# A nanobody against a Photobacterium GAF domain, mutation by mutation

The surface this nanobody covers is assembled from strands, loops and helical segments of a GAF domain-containing protein from Photobacterium, and it mixes nonpolar side chains with polar and charged ones. The structures and binding outcomes here are predictions, with no measurements behind them.

Target sequence: MHTEYSESENVIRRLNEIAQLYDKGFDAQMNALIQLGLERFNLDIGILAQVEGDTYTIRHCICPEHMPLMPGNQFEFGMTYCAVTCESNGVVAVEHVGNSDILGSHPAYRHFGLESYIAIPIHVGGVTWGTLNFSSPAPYPRAFKDIDTDTLQLMASWIETELVRRMQENER

Starting nanobody: QLQLVESGGGLVQAGGSMRLSCAASGSIGDYVMGWHRQAPGKQRELVAAIRDDFTIYDDSVKGRFTISRDNTKNTVYLQMNSLKVEDTAVYYCARQPSLFSPLVYWGQGTQVTVSS

This is the structural model for those sequences.
């Protein structure tokens, strides 16, 4: 029995386990995937959100009980960090938002109070569908590294594949 | 210490309207003010929140509910139109420095009951 795995090996194993939840439904898979991200990044809030026009809608989330965040909550897209993430067209990783040139002056910082943030756009058919993001009210205790952003990219690719499959099934 | 007092709840027929008020004993001007609701057996959920011109609505109430505020009276309102039986819940006012702050002041709640 291998008793130690690298972080990357562990993420790959967990994604395979999440794939095996197919019969439990997409919601079960997304809950497990967001939980994996929270554990991997040691962050408090995980969100898969869809963007439709100017509306940002939470589709799946895990957060502490005191936070009033639920699936179905809607925000003005331009007033979220995810507007910056979608504009960057890649991973946005910020350890301390209050010190960041990218997010520190963004109105979302004042409204939401999130100090650490790692996020990536989700694309379907070449079009922005939404974002996968993880965050906390506290600053991140280290720099985000390439392996962190690569991990998030892998999780996003997994989600994108699953979304395409679901859309194809619904078209039937 | 800060007190939030909700009023305006009661019984209303489906399709009807109701306006909730939340009077704060202190300033609301530089805070996120929100309305949350808790139906029996369910978790408390965000209905709407407001700060300056920033507003948030739950998908299920968008287009039917409007949050507003009057900073001179330290009062926040929830106008609820086209009410549905599903809107039945205890409605709570909240004040926070930011939406995800753990430093939340809650009101005691007001019951809204929508009958068919």
């Amino acid at each position: 029995m291998h008793t130690e795995y690298s972080e990357s090996e562990n993420v790959i194993r967990r994604l395979n386990e999440i794939a095996q939840l197919y019969d439990k439904g997409f919601d079960a898979q997304m809950n497990a995937l967001i939980q994996l991200g929270l554990e991997r990044f040691n962050l408090d809030i995980g969100i898969l959100a869809q963007v439709e026009g100017d509306t940002y809608t939470i589709r799946h989330c895990i957060c502490p009980e005191h936070m009033p965040l639920m699936p179905g909550n809607q925000f003005e897209f331009g007033m979220t960090y995810c507007a910056v993430t979608c504009e960057s067209n890649g991973v946005v990783a910020v350890e301390h938002v209050g010190n960041s040139d990218i997010l520190g002056s963004h109105p979302a910082y004042r409204h939401f109070g999130l100090e650490s943030y790692i996020a990536i756009p989700i694309h379907v058919g070449g079009v922005t569908w939404g974002t996968l993001n993880f965050s906390s009210p506290a600053p991140y205790p280290r720099a985000f590294k390439d392996i962190d952003t690569d991990t998030l990219q892998l999780m996003a690719s997994w989600i994108e594949t699953e979304l395409v499959r679901r859309m194809q099934e619904n078209e039937r | 210490q800060l007190q939030l007092v909700e009023s305006g709840g009661g019984l209303v027929q489906a399709g009807g309207s109701m306006r909730l008020s939340c009077a704060a004993s202190g300033s609301i001007g530089d805070y996120v003010m929100g309305w949350h609701r808790q139906a029996p057996g369910k978790q408390r959920e965000l209905v709407a929140a407001i700060r300056d011109d920033f507003t948030i609505y739950d998908d299920s109430v968008k287009g039917r509910f409007t949050i507003s505020r009057d900073n001179t009276k330290n009062t926040v309102y929830l106008q609820m139109n086209s009410l549905k039986v599903e809107d039945t819940a205890v409605y709570y006012c909240a004040r926070q420095p930011s939406l995800f702050s753990p430093l939340v002041y809650w009101g005691q709640g007001t019951q809204v009951t929508v009958s068919s």

Residues are numbered sequentially along each chain, not by an antibody scheme. Each candidate is compared with the parent sequence, meaning the best design up to that point.

## CDR2 and CDR3 around target residues Arg110 to Phe112

The predicted verdict on R51W in the binder is weaker binding. In CDR2, Arg51 lies against the target's Arg110 and His111 and hydrogen-bonds to the Arg110 backbone, despite the two arginines' like charges. Tryptophan leaves no reliable pose, so any explanation, such as the ring being unable to replace that bond, is tentative.

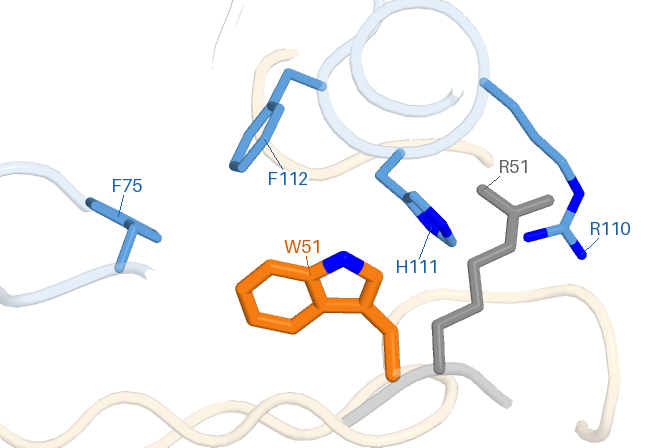
R51W near target Phe75, Arg110, His111 and Phe112, with the old side chain gray, the new one orange and target residues blue. Dashes in these pictures mark polar contacts in a single prediction; the text goes by what most predictions agree on, which may be fewer bonds.

With F54N, predicted binding weakens. The binder's Phe54 rests against target Met79, His111 and Phe112, whereas the asparagine candidate cannot be placed with confidence. A small polar amide is probably a poor substitute for a ring among these neighbors.

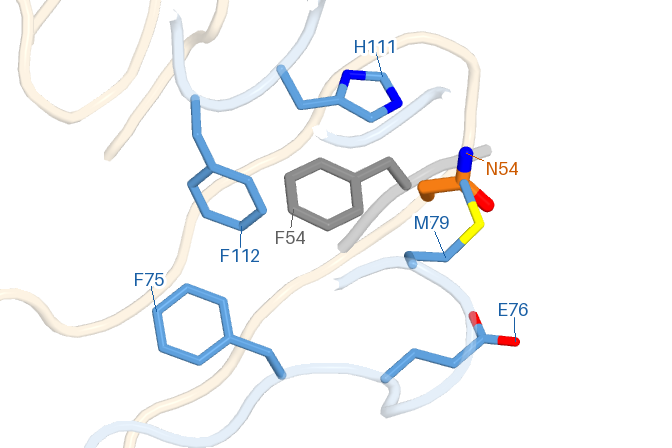
F54N laid onto the parent's pose, with target Phe75, Met79, His111 and Phe112.

Once L99M is made, the modelled interaction is undermined. Leu99 of CDR3 touches target Pro68, Phe75 and Phe112, and its backbone bonds to that of target His111. Methionine gives no dependable pose; perhaps its flexible, unbranched chain fills this space less well.

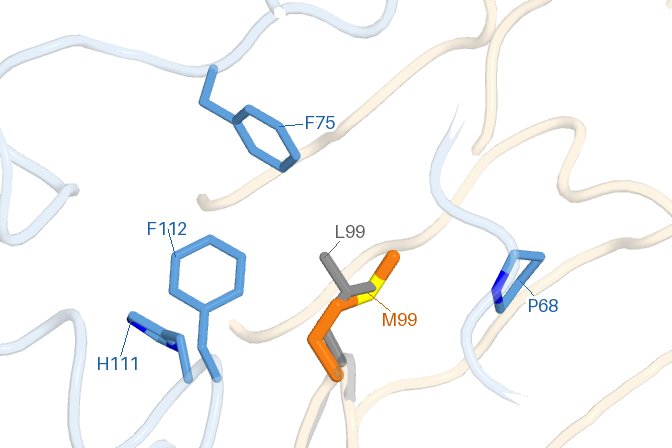
L99M among target Pro68, Phe75, His111 and Phe112.

## CDR2 along the target's strand

For T55L, the computed verdict is much stronger binding, and this candidate becomes the parent sequence. The binder's Thr55 has no consistent target contact, and leucine only grazes target Gln74, Phe75 and Glu76, while binder Leu99 loses its contact with target Pro68. These contacts do not explain so large a gain; an effect on the shape of CDR2 is one possibility.

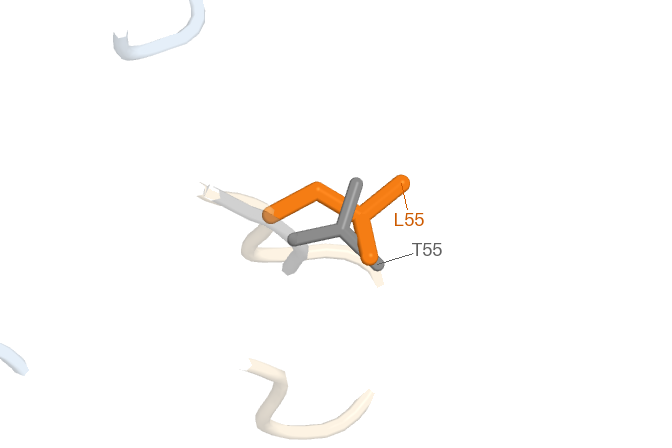
T55L, with no target residue close enough to be drawn.

With D58V, predicted binding weakens sharply. The binder's Asp58 hydrogen-bonds to target Asn73, which valine's side chain cannot do. The flanking backbone bonds also vanish, from binder Tyr57 to target Gln74 and from binder Asp59 to target Gly72. Binder Phe54 loses target Phe75, although binder Ile56 gains target Phe112. The aspartate seems to hold this stretch in register with the target's strand.

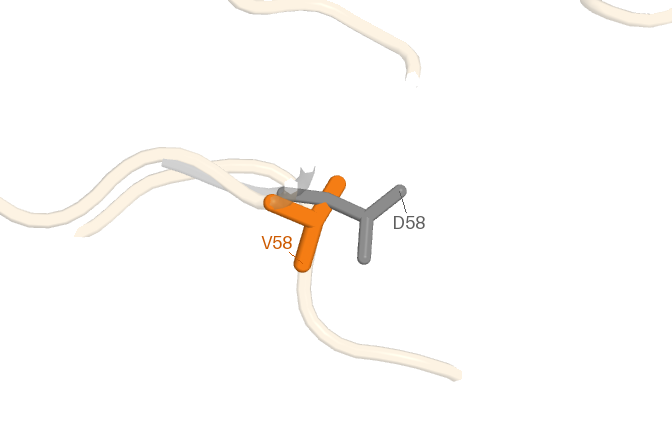
D58V, with the parent laid onto the new pose and no target residue near enough to draw.

## The CDR loops beside the target's helices and loops

Once S98L is made, the predicted interaction suffers. Ser98 of CDR3 touches target Phe112, and leucine extends this to His111 and Gly113, while binder Glu45 gains target Met70. However, binder Asp30 loses its salt bridge to target Arg110, binder Leu99 leaves target Phe75, and binder Phe100 loses its backbone bond to target Phe112. Extra local packing may come at the cost of displacing the loop.

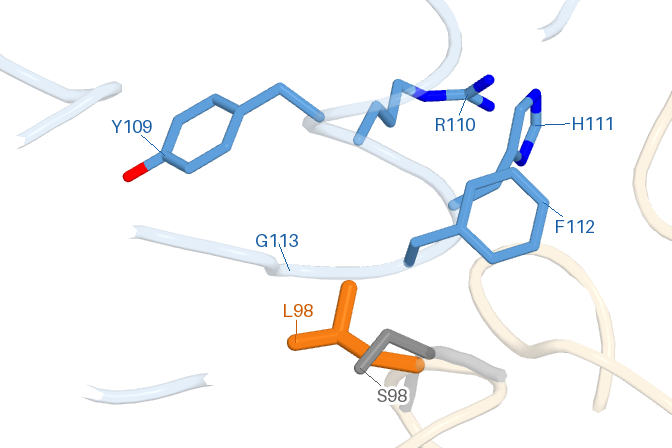
S98L beside the target stretch from Tyr109 to Gly113.

The modelled verdict on F54M is poorer binding. In the current parent sequence, Phe54 contacts target Phe75, Met79, His111 and Phe112; methionine keeps only His111 and Phe112. Binder Phe100 also loses its backbone bond to target Phe112, though binder Glu45 and Leu99 gain target Met70 and Pro68, respectively. Taken with the asparagine result, this suggests that the aromatic ring itself matters.

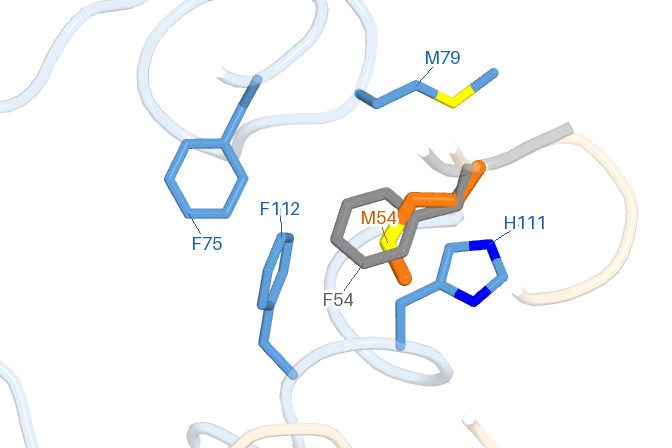
F54M with target Phe75, Met79, His111 and Phe112.

With S101F, binding is expected to weaken. Ser101 of CDR3 just brushes target His66, and phenylalanine finds no steady partner. The contacts say little about why this is worse.

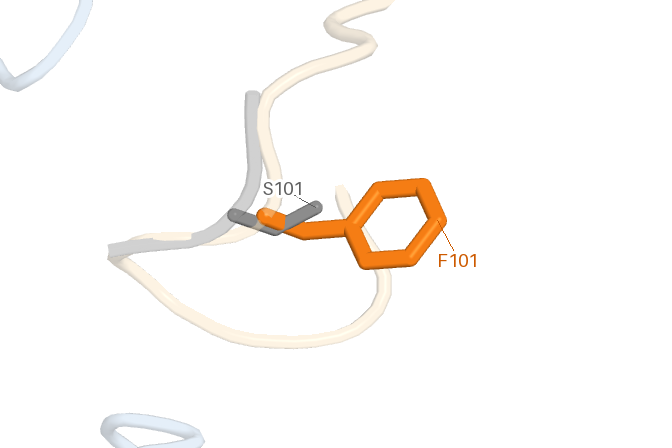
S101F, with no target residue within drawing distance.

Once R51L is made, the computed interaction is severely undermined. Leucine still lies against target Arg110 and His111 and removes the close approach of like charges, but it loses the hydrogen bonds that binder Arg51 makes to both. Those bonds appear to be worth more than any relief from repulsion.

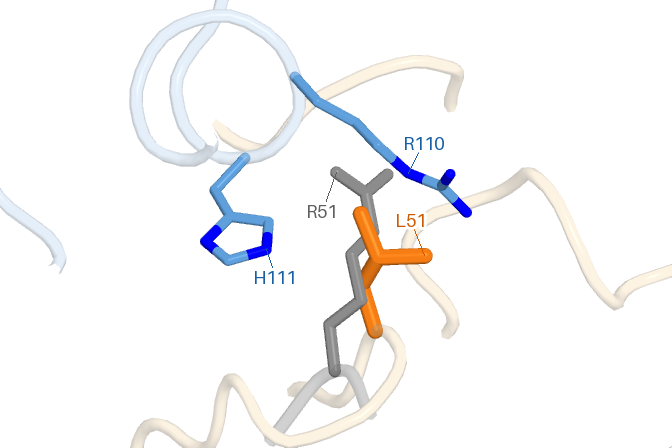
R51L next to target Arg110 and His111.

For L99I, the predicted verdict is about the same binding, so the parent sequence keeps leucine. Isoleucine preserves the contact with target Phe112 and the backbone bond to target His111, while trading target Phe75 for Pro68 and Leu69. Binder Glu45 also gains target Met70. Given the methionine result, the site seems to prefer a branched aliphatic side chain.

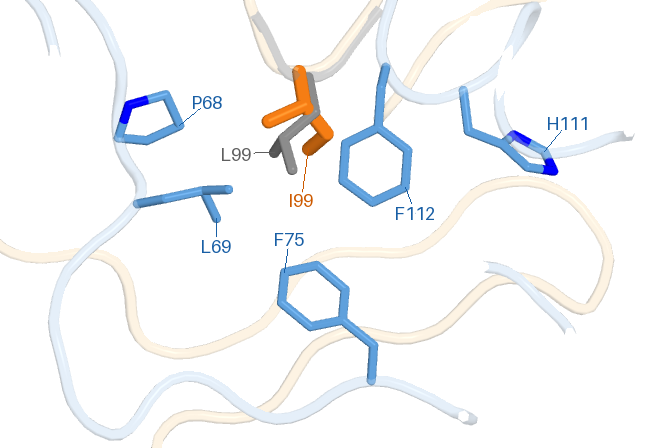
L99I among target Pro68, Leu69, Phe75, His111 and Phe112.

With Q96R, predicted binding improves, and the mutation joins T55L in the parent sequence. Gln96 of CDR3 has no stable target contact, whereas arginine reaches target Pro68. Binder Leu99 regains that proline too and binder Glu45 meets target Met70, although binder Ser98 loosens from target Phe112. No salt bridge appears, so arginine's reach may matter more than its charge.

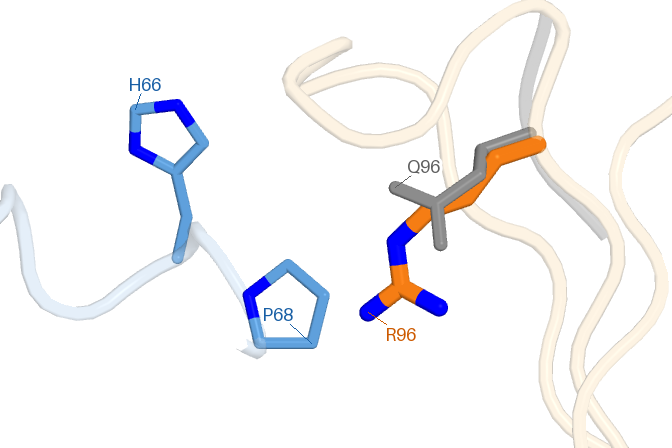
Q96R near target His66 and Pro68.

Once S98N is made, the modelled interaction is strengthened, and this mutation is also carried forward. The binder's Ser98 now only skims target Arg110 to Gly113, while asparagine settles against Phe112 and Gly113. Hydrogen bonds are gained from binder Arg51 to target His111 and from the binder's Phe100 backbone to target His66. A modest polar side chain may fill the space without the disruption leucine causes, though leucine is tested in a different parent.

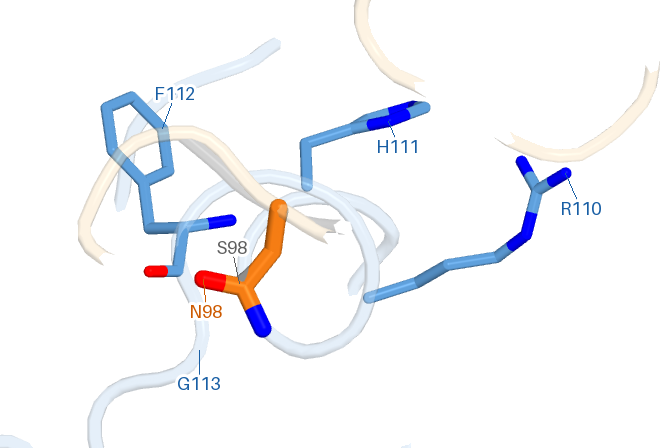
S98N beside target Arg110, His111, Phe112 and Gly113.

## Around target Arg110, Pro68 and Gln74

The computed verdict on D52Q is weaker binding. Asp52 of CDR2 forms a salt bridge with target Arg110; neutral glutamine loses it and makes only glancing contact with target His111. Binder Arg51 also loses its bond to the target's Arg110 backbone. The negative charge plausibly helps the two arginines sit close together.

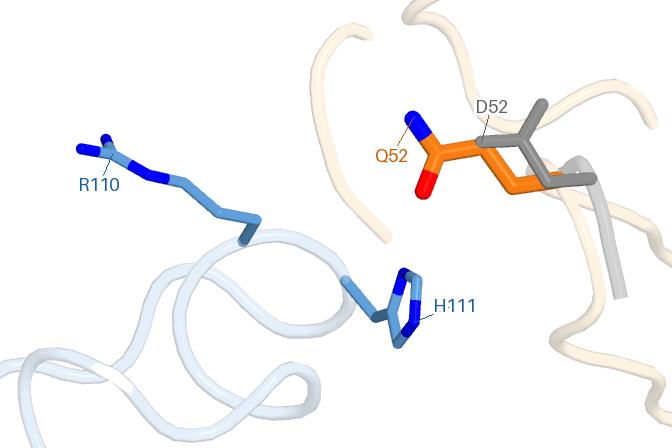
D52Q with target Arg110 and His111.

With R96I, predicted binding falls steeply. The binder's Arg96 rests on target Pro68, but the isoleucine candidate has no trustworthy pose from which to read contacts. The result is consistent with a need for arginine's length, or for a polar residue here, without establishing either.

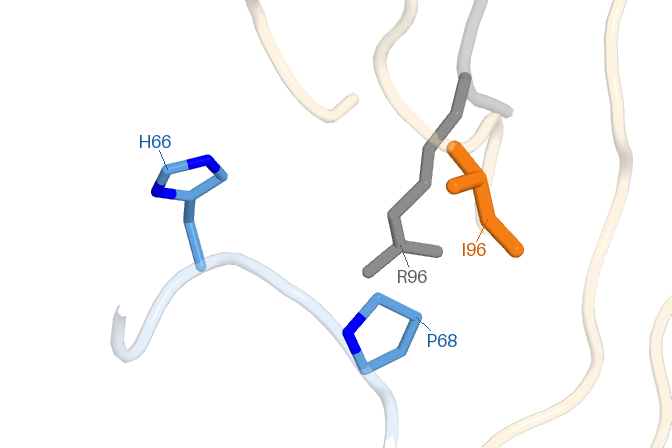
R96I laid onto the parent's pose, near target His66 and Pro68.

Once R51S is made, the expected interaction is greatly weakened. Serine hydrogen-bonds to target Arg110 and His111 and still touches His111, but it lacks arginine's packing against Arg110 and the bond to that residue's backbone. Binder Asp52 gains target His111, while binder Leu99 loses target Leu69. Hydrogen bonding alone seems insufficient: arginine offers both length and a polar tip.

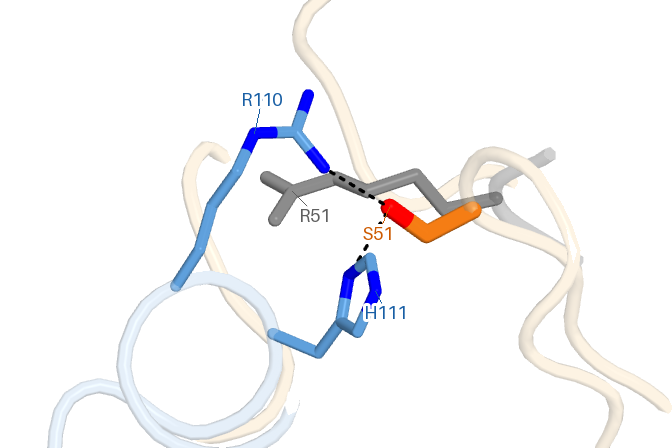
R51S next to target Arg110 and His111.

For L55H, the predicted verdict is worse binding. Histidine, like leucine, scarcely reaches target Gln74, Phe75 and Glu76, but binder Arg51 loses its hydrogen bond to target His111. Direct contacts again fail to account for this position's influence, which may be indirect.

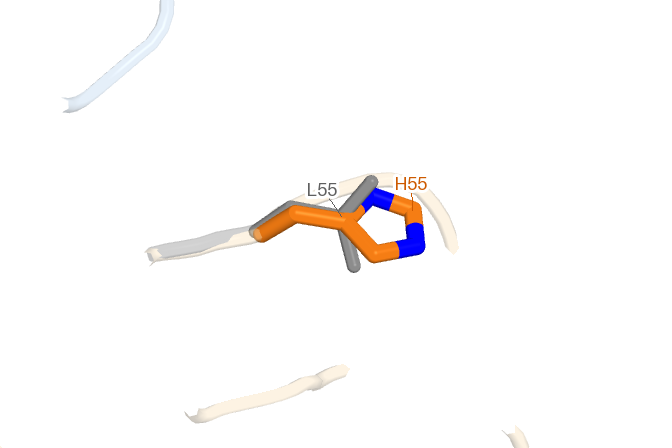
L55H, with no target residue close enough to show.

## The interface as a whole

The best design overall carries T55L+Q96R+S98N. It is predicted to bind far better than the starting nanobody, and its interface is modelled with confidence.

Final nanobody: QLQLVESGGGLVQAGGSMRLSCAASGSIGDYVMGWHRQAPGKQRELVAAIRDDFLIYDDSVKGRFTISRDNTKNTVYLQMNSLKVEDTAVYYCARRPNLFSPLVYWGQGTQVTVSS

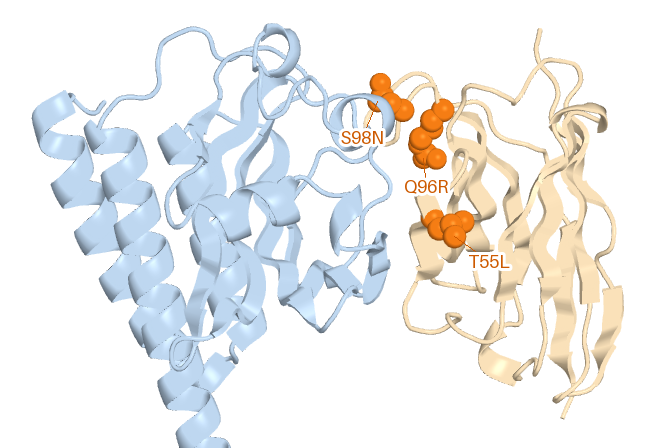
The whole final complex, with the target pale blue, the binder pale orange and the side chains of T55L+Q96R+S98N as orange spheres.

Against this target, the predictions favor a nonpolar core around target Phe75, Phe112 and the Pro68 loop. The binder supplies it with an aromatic ring at position 54, leucine or isoleucine at 99, and Phe100, which is never mutated but contacts target Ile45, Met67, Leu69, Phe112 and Leu114.

Around that core they favor specific polar partners: binder Arg51 and Asp52 at target Arg110, and binder Asp58 at target Asn73, between backbone bonds to the target's strand. In CDR3 they prefer a long arginine at 96 and a compact, polar asparagine at 98. Leucine is preferred at binder position 55, although it hardly meets the target.

The predictions argue against replacing the binder's Arg51, neutralizing Asp52 or Asp58, removing the ring at 54, or putting methionine at 99. They also disfavor the hydrophobic replacements tried at binder positions 96, 98 and 101. Added packing looks most useful when the existing hydrogen bonds and salt bridges survive it.